The target was an mRNA interferase from Actinomycetota, possibly a single domain of the protein.

Target sequence: MSALRGEVWLIDFGDPIGREQAGRRPAVVISADALNESRAGVIIVVPTTTRYRGLPSHIELDPASSGLSEISYAKCEDVKSISEERQIARLGLIGQEPLFEIGRVLRLLFDI

Starting minibinder sequence: PSRLELLKTEKGMLQIQHIILTKAAKENEGNGENDAGMLEMLEVFAEAIESLAVRVKEAEAAQ

Co-folded model of the target and the binder:
Amino acid sequence: MSALRGEVWLIDFGDPIGREQAGRRPAVVISADALNESRAGVIIVVPTTTRYRGLPSHIELDPASSGLSEISYAKCEDVKSISEERQIARLGLIGQEPLFEIGRVLRLLFDI
Amino acid sequence: PSRLELLKTEKGMLQIQHIILTKAAKENEGNGENDAGMLEMLEVFAEAIESLAVRVKEAEAAQ
Repeated sequence: MSALRGEVWLIDFGDPIGREQAGRRPAVVISADALNESRAGVIIVVPTTTRYRGLPSHIELDPASSGLSEISYAKCEDVKSISEERQIARLGLIGQEPLFEIGRVLRLLFDI
Repeated sequence: PSRLELLKTEKGMLQIQHIILTKAAKENEGNGENDAGMLEMLEVFAEAIESLAVRVKEAEAAQ
């Protein structure tokens, strides 16, 4: 059950530590398909929130295309690798424009 | 987005994945199979990043 880049998955992030988001939350897979299909056993995701904060690192996701029930925001500053075992269910796929914008913001955050 | 911007974004995304995986590999200190798969992917990403860097330079020169 390999994720593809741009898919939205329900992920079990477990119990919170500090300011981390916890529990089962949708996230956008941003890792390359080659990584997702590999023996590395990890994927790289950007978690989502339904709270609007107006931050430049938060990318709006349209619910109709992404399989989400309401307008959501990909929190690029929260990008992280997770064990593929934390994947619960595929919810949908984000559009090409938000996926490009996530990449652009991540490049800025990493100074690359 | 322009072709140059698409290439830069693709290269950047591979660089980000490489950075994150490098850190994870160092912090985990080795679980045989997971470390082997991580090291393999790090090598694959390094080669792809180098290839994309050439393509970005060529696209910049063509501007």

All structures and effects described here were predicted by computation, and none was measured in an experiment.

## Step 1: Ile16Ala

The mutation Ile16Ala seemed to hurt predicted binding badly. In the starting design, our first incumbent, Ile16 on the binder's first helix had rested against the target's Leu106, Phe110 and Ile112. With alanine, the complex could not be modelled reliably. A lone methyl group probably left too much of this hydrophobic patch uncovered, and isoleucine stayed.

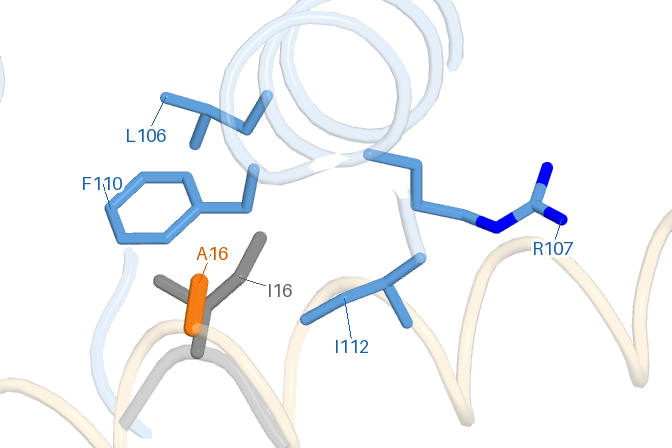
Ile16Ala, overlaid on the earlier design's pose near target Leu106, Arg107, Phe110 and Ile112, with the old side chain gray, the new one orange and the target's residues blue. Here and below, any dashes link polar atoms that lie close in one sampled model; the text follows the consensus of the predictions, so the two can differ.

## Step 2: Ile20Val

The binder carrying Ile20Val fell far short of the incumbent in predicted binding. One helical turn beyond position 16, Ile20 had touched Ile44 and Ser81 on the target's strands, but the valine variant found no dependable binding position. Valine keeps the branching of isoleucine and lacks just one carbon, so the fit here seemed to depend on reach. Ile20 was retained.

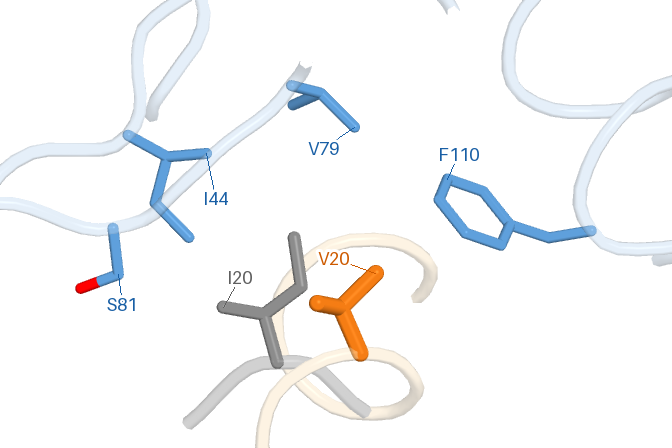
Ile20Val beside target Ile44, Val79, Ser81 and Phe110.

## Step 3: Gly32Lys

Predicted binding by the Gly32Lys variant far surpassed that of the incumbent, which it replaced. Neither glycine nor lysine at this position in the binder's second helix made lasting contact with the target, so the effect was presumably indirect. Lysine favors a helix much more than glycine does and may have steadied the fold.

The contacts shifted elsewhere. The target's Arg107 gained a salt bridge with binder Glu5, a hydrogen bond with Thr9 and packing with Ile16, while losing its backbone hydrogen bond with Lys8. Binder Gln17 also stopped packing against target Ala32.

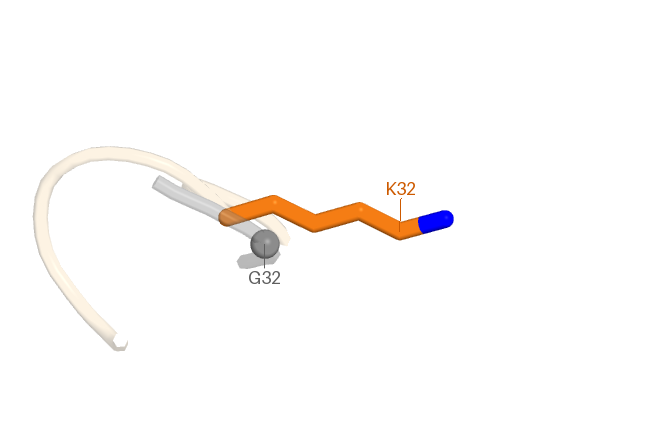
Gly32Lys, with no target residue near enough to be drawn.

## Step 4: Lys8Trp

Following Lys8Trp, the complex was predicted to be much less stable, and the mutation was discarded. The binder's Lys8, in the first helix, had only grazed target Arg107, yet with tryptophan no convincing arrangement emerged. So faint a contact did not explain the loss. The large, rigid ring may have been hard to accommodate at the edge of the interface.

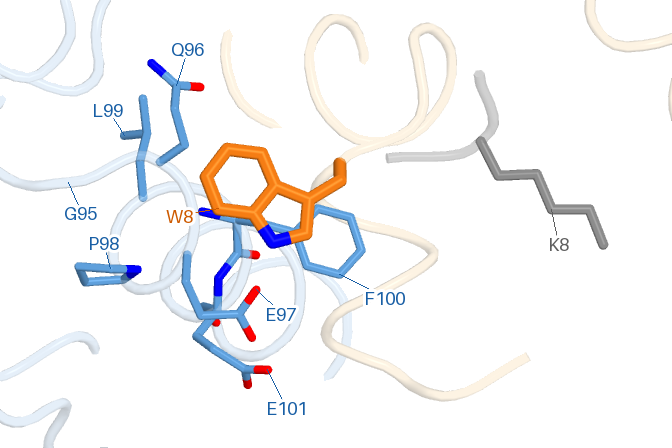
Lys8Trp, overlaid on the earlier design's pose, with the target stretch from Gly95 to Glu101.

## Step 5: Met41Tyr

When Met41Tyr was introduced, the computed verdict was severe impairment. Tyrosine on the binder's second helix met the same target residues as methionine had: Ala34, Leu35 and Ser38. Elsewhere, binder Leu21 gained contact with target Ile44, but binder Asn34 lost its hydrogen bonds to the backbone of target Arg39 and Ala40, and the salt bridge from binder Glu5 to target Arg107 disappeared. A stiff ring may have displaced the binder where flexible methionine could adapt. Met41 remained.

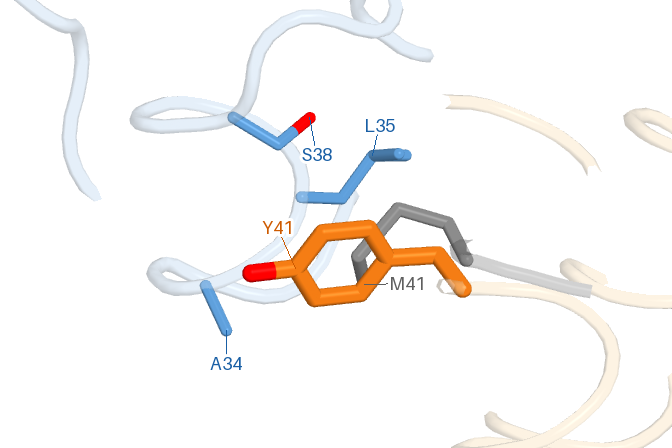
Met41Tyr against target Ala34, Leu35 and Ser38.

## Step 6: Thr9Glu

Thr9Glu seemed to leave predicted affinity intact and was not adopted. Threonine, in the binder's first helix, had packed against target Phe100 and hydrogen-bonded to Arg107. Glutamate touched both and added a salt bridge to target Arg5. Binder Gln17 regained its packing on target Ala32, while binder Glu5 lost its salt bridge and Asn34 its hydrogen bond to target Arg39. The gains and losses may simply have cancelled.

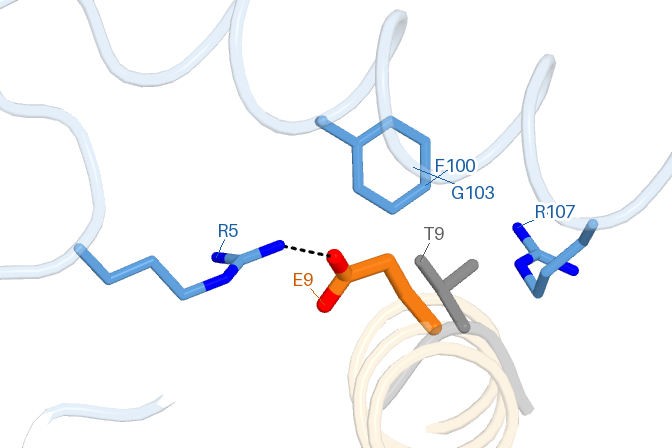
Thr9Glu among target Arg5, Phe100, Gly103 and Arg107.

## Step 7: Met38Glu

Met38Glu appeared to damage predicted binding heavily. From the binder's second helix, Met38 had covered the target's Ala40 and Val42, whereas the glutamate variant could not be placed with confidence. Burying a carboxylate against nonpolar side chains strips away its water without supplying a partner, a likely reason for the loss. The incumbent kept methionine.

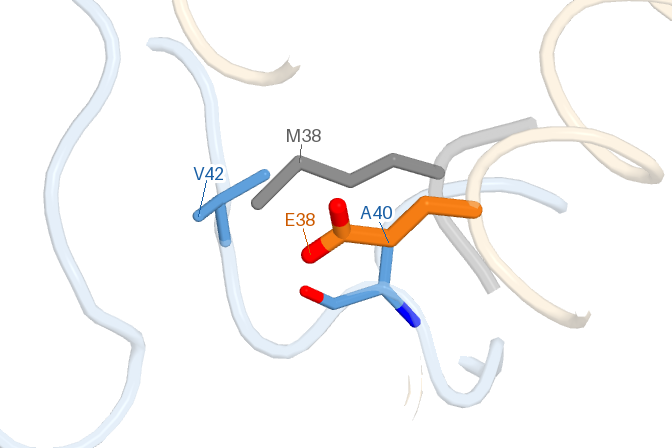
Met38Glu, overlaid on the earlier design's pose, beside target Ala40 and Val42.

## Step 8: Thr9His

The binder carrying Thr9His outperformed the incumbent in the predictions and took its place. Histidine gave up threonine's hydrogen bond to target Arg107 and lay against Phe100 and Gly103 instead. Glycine has no side chain, so it leaves a shallow spot on the target helix that histidine may have covered well. The gain came even though binder Glu5 lost its salt bridge to target Arg107 and binder Met13 lost contact with target Ile30 and Leu106.

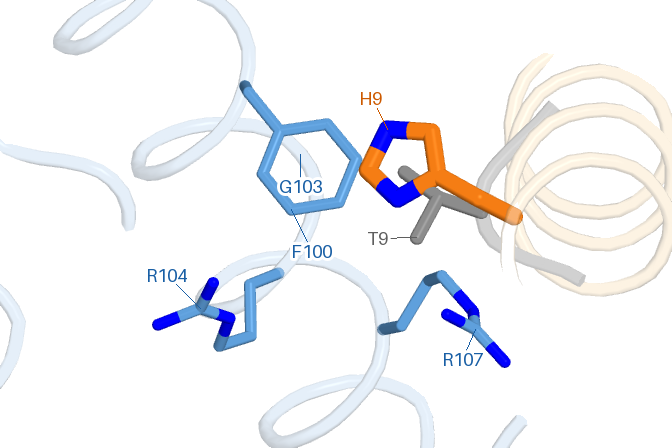
Thr9His near target Phe100, Gly103, Arg104 and Arg107.

## Step 9: Met38Leu

Modelled binding by the Met38Leu variant resembled that of the incumbent, so methionine stayed. Leucine kept the contact with target Ala40 but not that with Val42, while binder Leu21 picked up target Ile44 and binder Phe45 picked up target Ala32. Set beside glutamate, this suggested that nonpolar character mattered more at position 38 than exact shape.

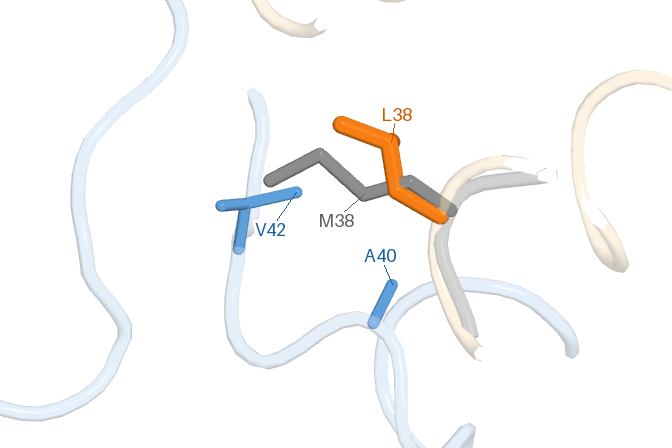
Met38Leu beside target Ala40 and Val42.

## Step 10: Leu21Phe

After Leu21Phe, the modelled complex was far less stable. Leu21, on the binder's first helix, had sat against the target's Leu35, and with phenylalanine no trustworthy binding position was found. Both side chains are hydrophobic, so the trouble probably lay in the greater size and flat shape of the ring. Leucine was kept.

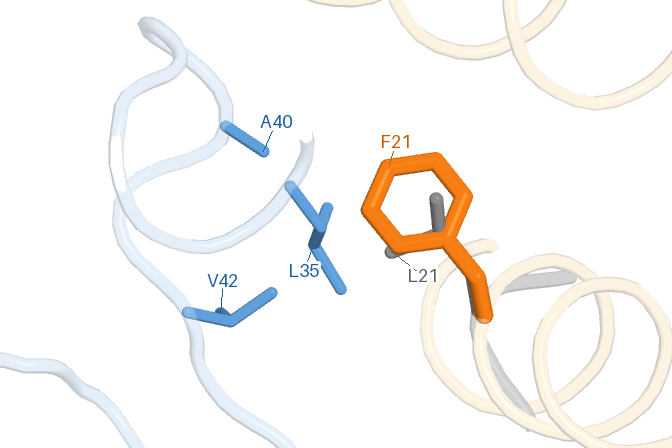
Leu21Phe, overlaid on the earlier design's pose, near target Leu35, Ala40 and Val42.

## Step 11: His9Phe

With His9Phe introduced, the predicted verdict was essentially no change, and histidine stayed. Phenylalanine retained the contacts with target Phe100 and Gly103 and also reached Arg5 and Leu99. Binder Leu6 and Gln17 gained packing on target Phe100 and Ala32 respectively, and binder Met13 traded target Gly103 for Ile30. The broader contact brought no clear benefit, and histidine's ring nitrogens appeared dispensable.

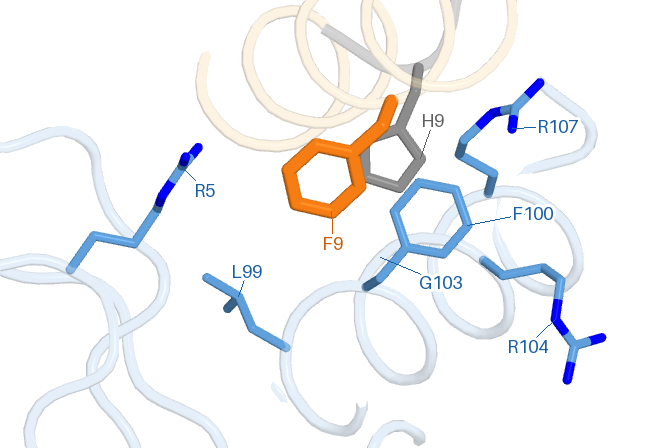
His9Phe among target Arg5, Leu99, Phe100 and Gly103.

## Step 12: His9Asn

His9Asn seemed to preserve computed affinity, without displacing the incumbent. Asparagine also lay against target Phe100 and Gly103, and it added a hydrogen bond to the backbone of Arg104. Binder Leu6 gained contact with target Phe100, and binder Met13 with target Ile30 and Leu106. Apparently position 9 did not need a ring, since a small amide could cover the same spot.

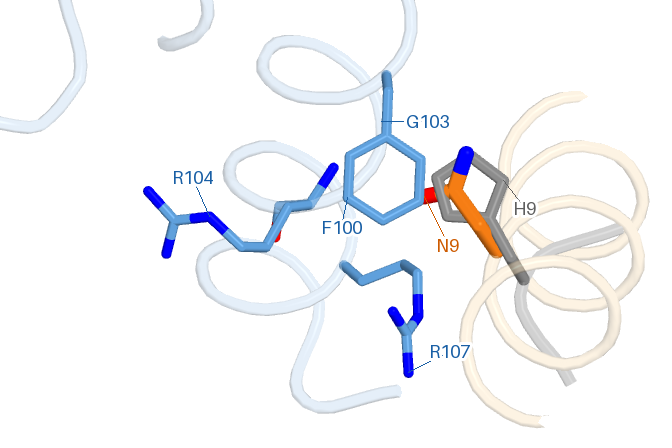
His9Asn near target Phe100, Gly103, Arg104 and Arg107.

## Step 13: Asn34Ala

Asn34Ala seemed not to matter for predicted binding and was not carried forward. In this incumbent, Asn34 of the binder's second helix had packed against Ala40 in a target loop, which the new alanine only brushed. Unlike the same truncation at position 16, this one cost little, suggesting a peripheral contact.

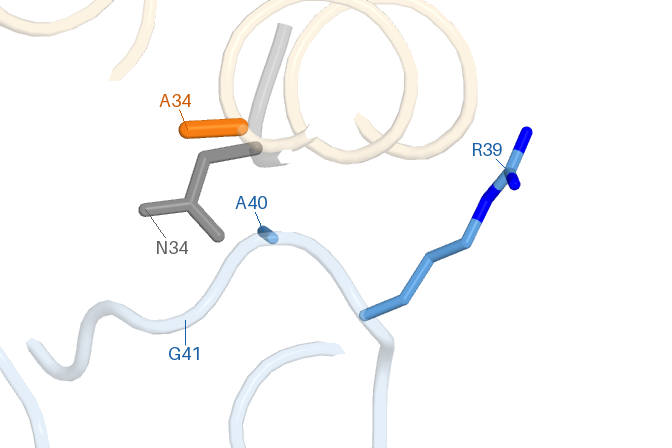
Asn34Ala beside target Arg39, Ala40 and Gly41.

## Step 14: Asp35His

The binder carrying Asp35His was predicted to bind better than the incumbent and succeeded it. Neither residue at this position in the second helix held a steady contact with the target. The only gain was remote, with binder Phe45 settling against target Ala32. That contact had also appeared with Met38Leu without benefit, so it did not explain the result alone. Removing a negative charge may have subtly altered the binder's helix.

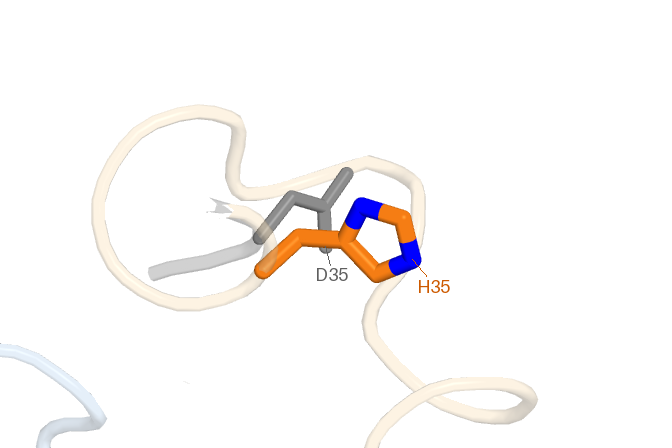
Asp35His, with no target residue close enough to be shown.

## Step 15: Asn34Asp

Predicted binding by the Asn34Asp variant was on a par with that of the incumbent, which stood. Binder Asn34 had by now regained its hydrogen bond to the backbone of target Arg39. Aspartate, whose charged side chain cannot donate a hydrogen bond, lost that link but still touched target Ala40. As with alanine, the asparagine seemed to contribute little.

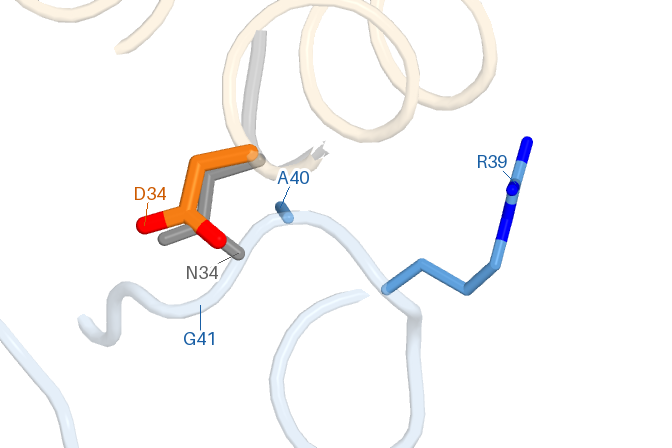
Asn34Asp beside target Arg39, Ala40 and Gly41.

## Step 16: His9Tyr

Following His9Tyr, the complex was computed to be about equally stable, and histidine was again retained. Tyrosine packed against target Phe100 and Gly103 and added hydrogen bonds to the backbone of Leu99 and Phe100, while binder Pro1 lost contact with target Phe100.

Histidine, phenylalanine, asparagine and tyrosine thus performed alike, and all touched Gly103, which threonine and glutamate had not in step 6. Covering that spot may have mattered more than extra polar bonds, although threonine had also reached it in the starting design.

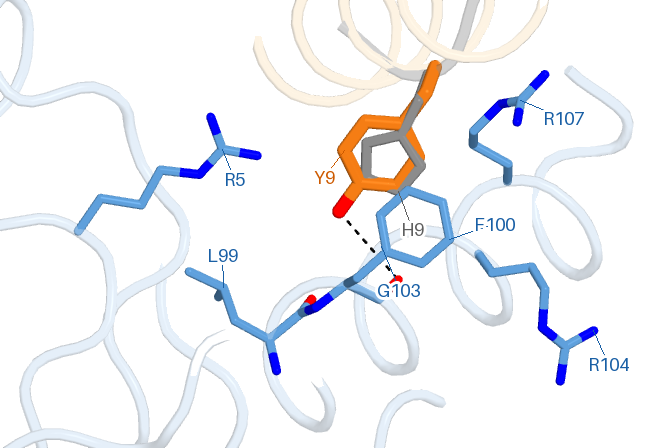
His9Tyr among target Arg5, Leu99, Phe100 and Gly103.

## Step 17: Ala36Val

On introducing Ala36Val, the computed verdict was no appreciable change, so alanine stayed. Both side chains, on the binder's second helix, made only glancing contact with target Arg39. The added bulk apparently found nothing to fill and nothing to collide with.

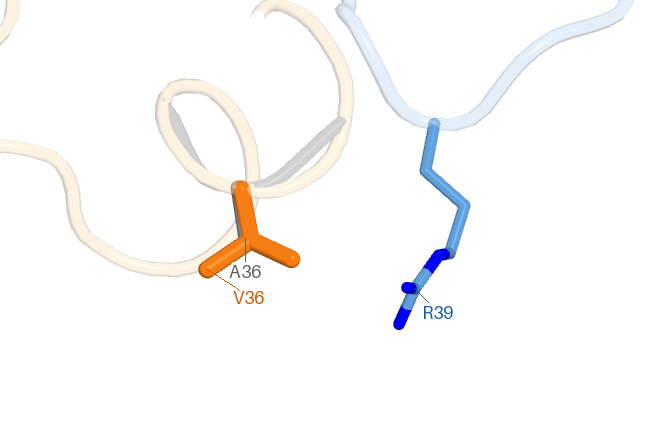
Ala36Val near target Arg39.

## The resulting design and what the target favored

The best design carried Thr9His, Gly32Lys and Asp35His. It was predicted to bind far better than the starting design, with a confidently modelled interface.

Final sequence: PSRLELLKHEKGMLQIQHIILTKAAKENEGNKENHAGMLEMLEVFAEAIESLAVRVKEAEAAQ

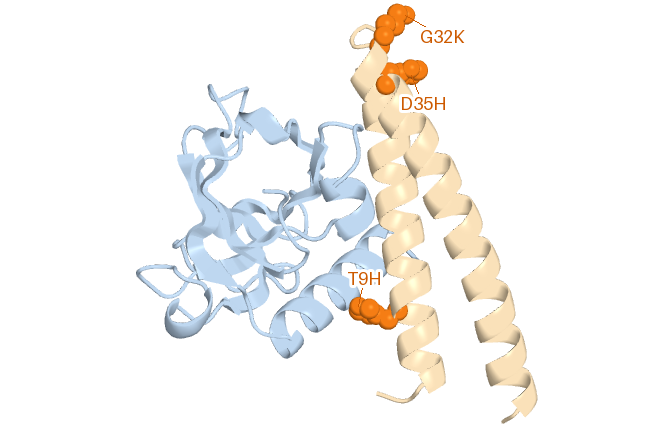
The whole final complex, with the target pale blue, the binder pale orange and the side chains that differ from the start as orange spheres.

The predictions favored a closely fitted, largely aliphatic core. On the binder's first helix, Ile16 met target Leu106, Arg107 and Phe110; Ile20 met target Ile44, Val79, Ser81 and Phe110; and Leu21 met target Leu35. On the second helix, position 38 suited methionine or leucine over target Ala40, and position 41 suited methionine against target Ala34, Leu35 and Ser38. Binder Gln17 hydrogen-bonded to the backbone of target Ala32, and binder Glu40 formed a salt bridge with target Arg39, but neither was tested by mutation.

At the rim, the models favored histidine, phenylalanine, asparagine or tyrosine at binder position 9, over target Phe100 and Gly103, and tolerated the changes tried at 34 and 36. They also favored Lys32 and His35 in the binder, although neither had a steady target contact. The changes they argued against were shortening the side chains at 16 or 20, placing a negative charge at 38, and putting large aromatic rings at 8, 21 or 41.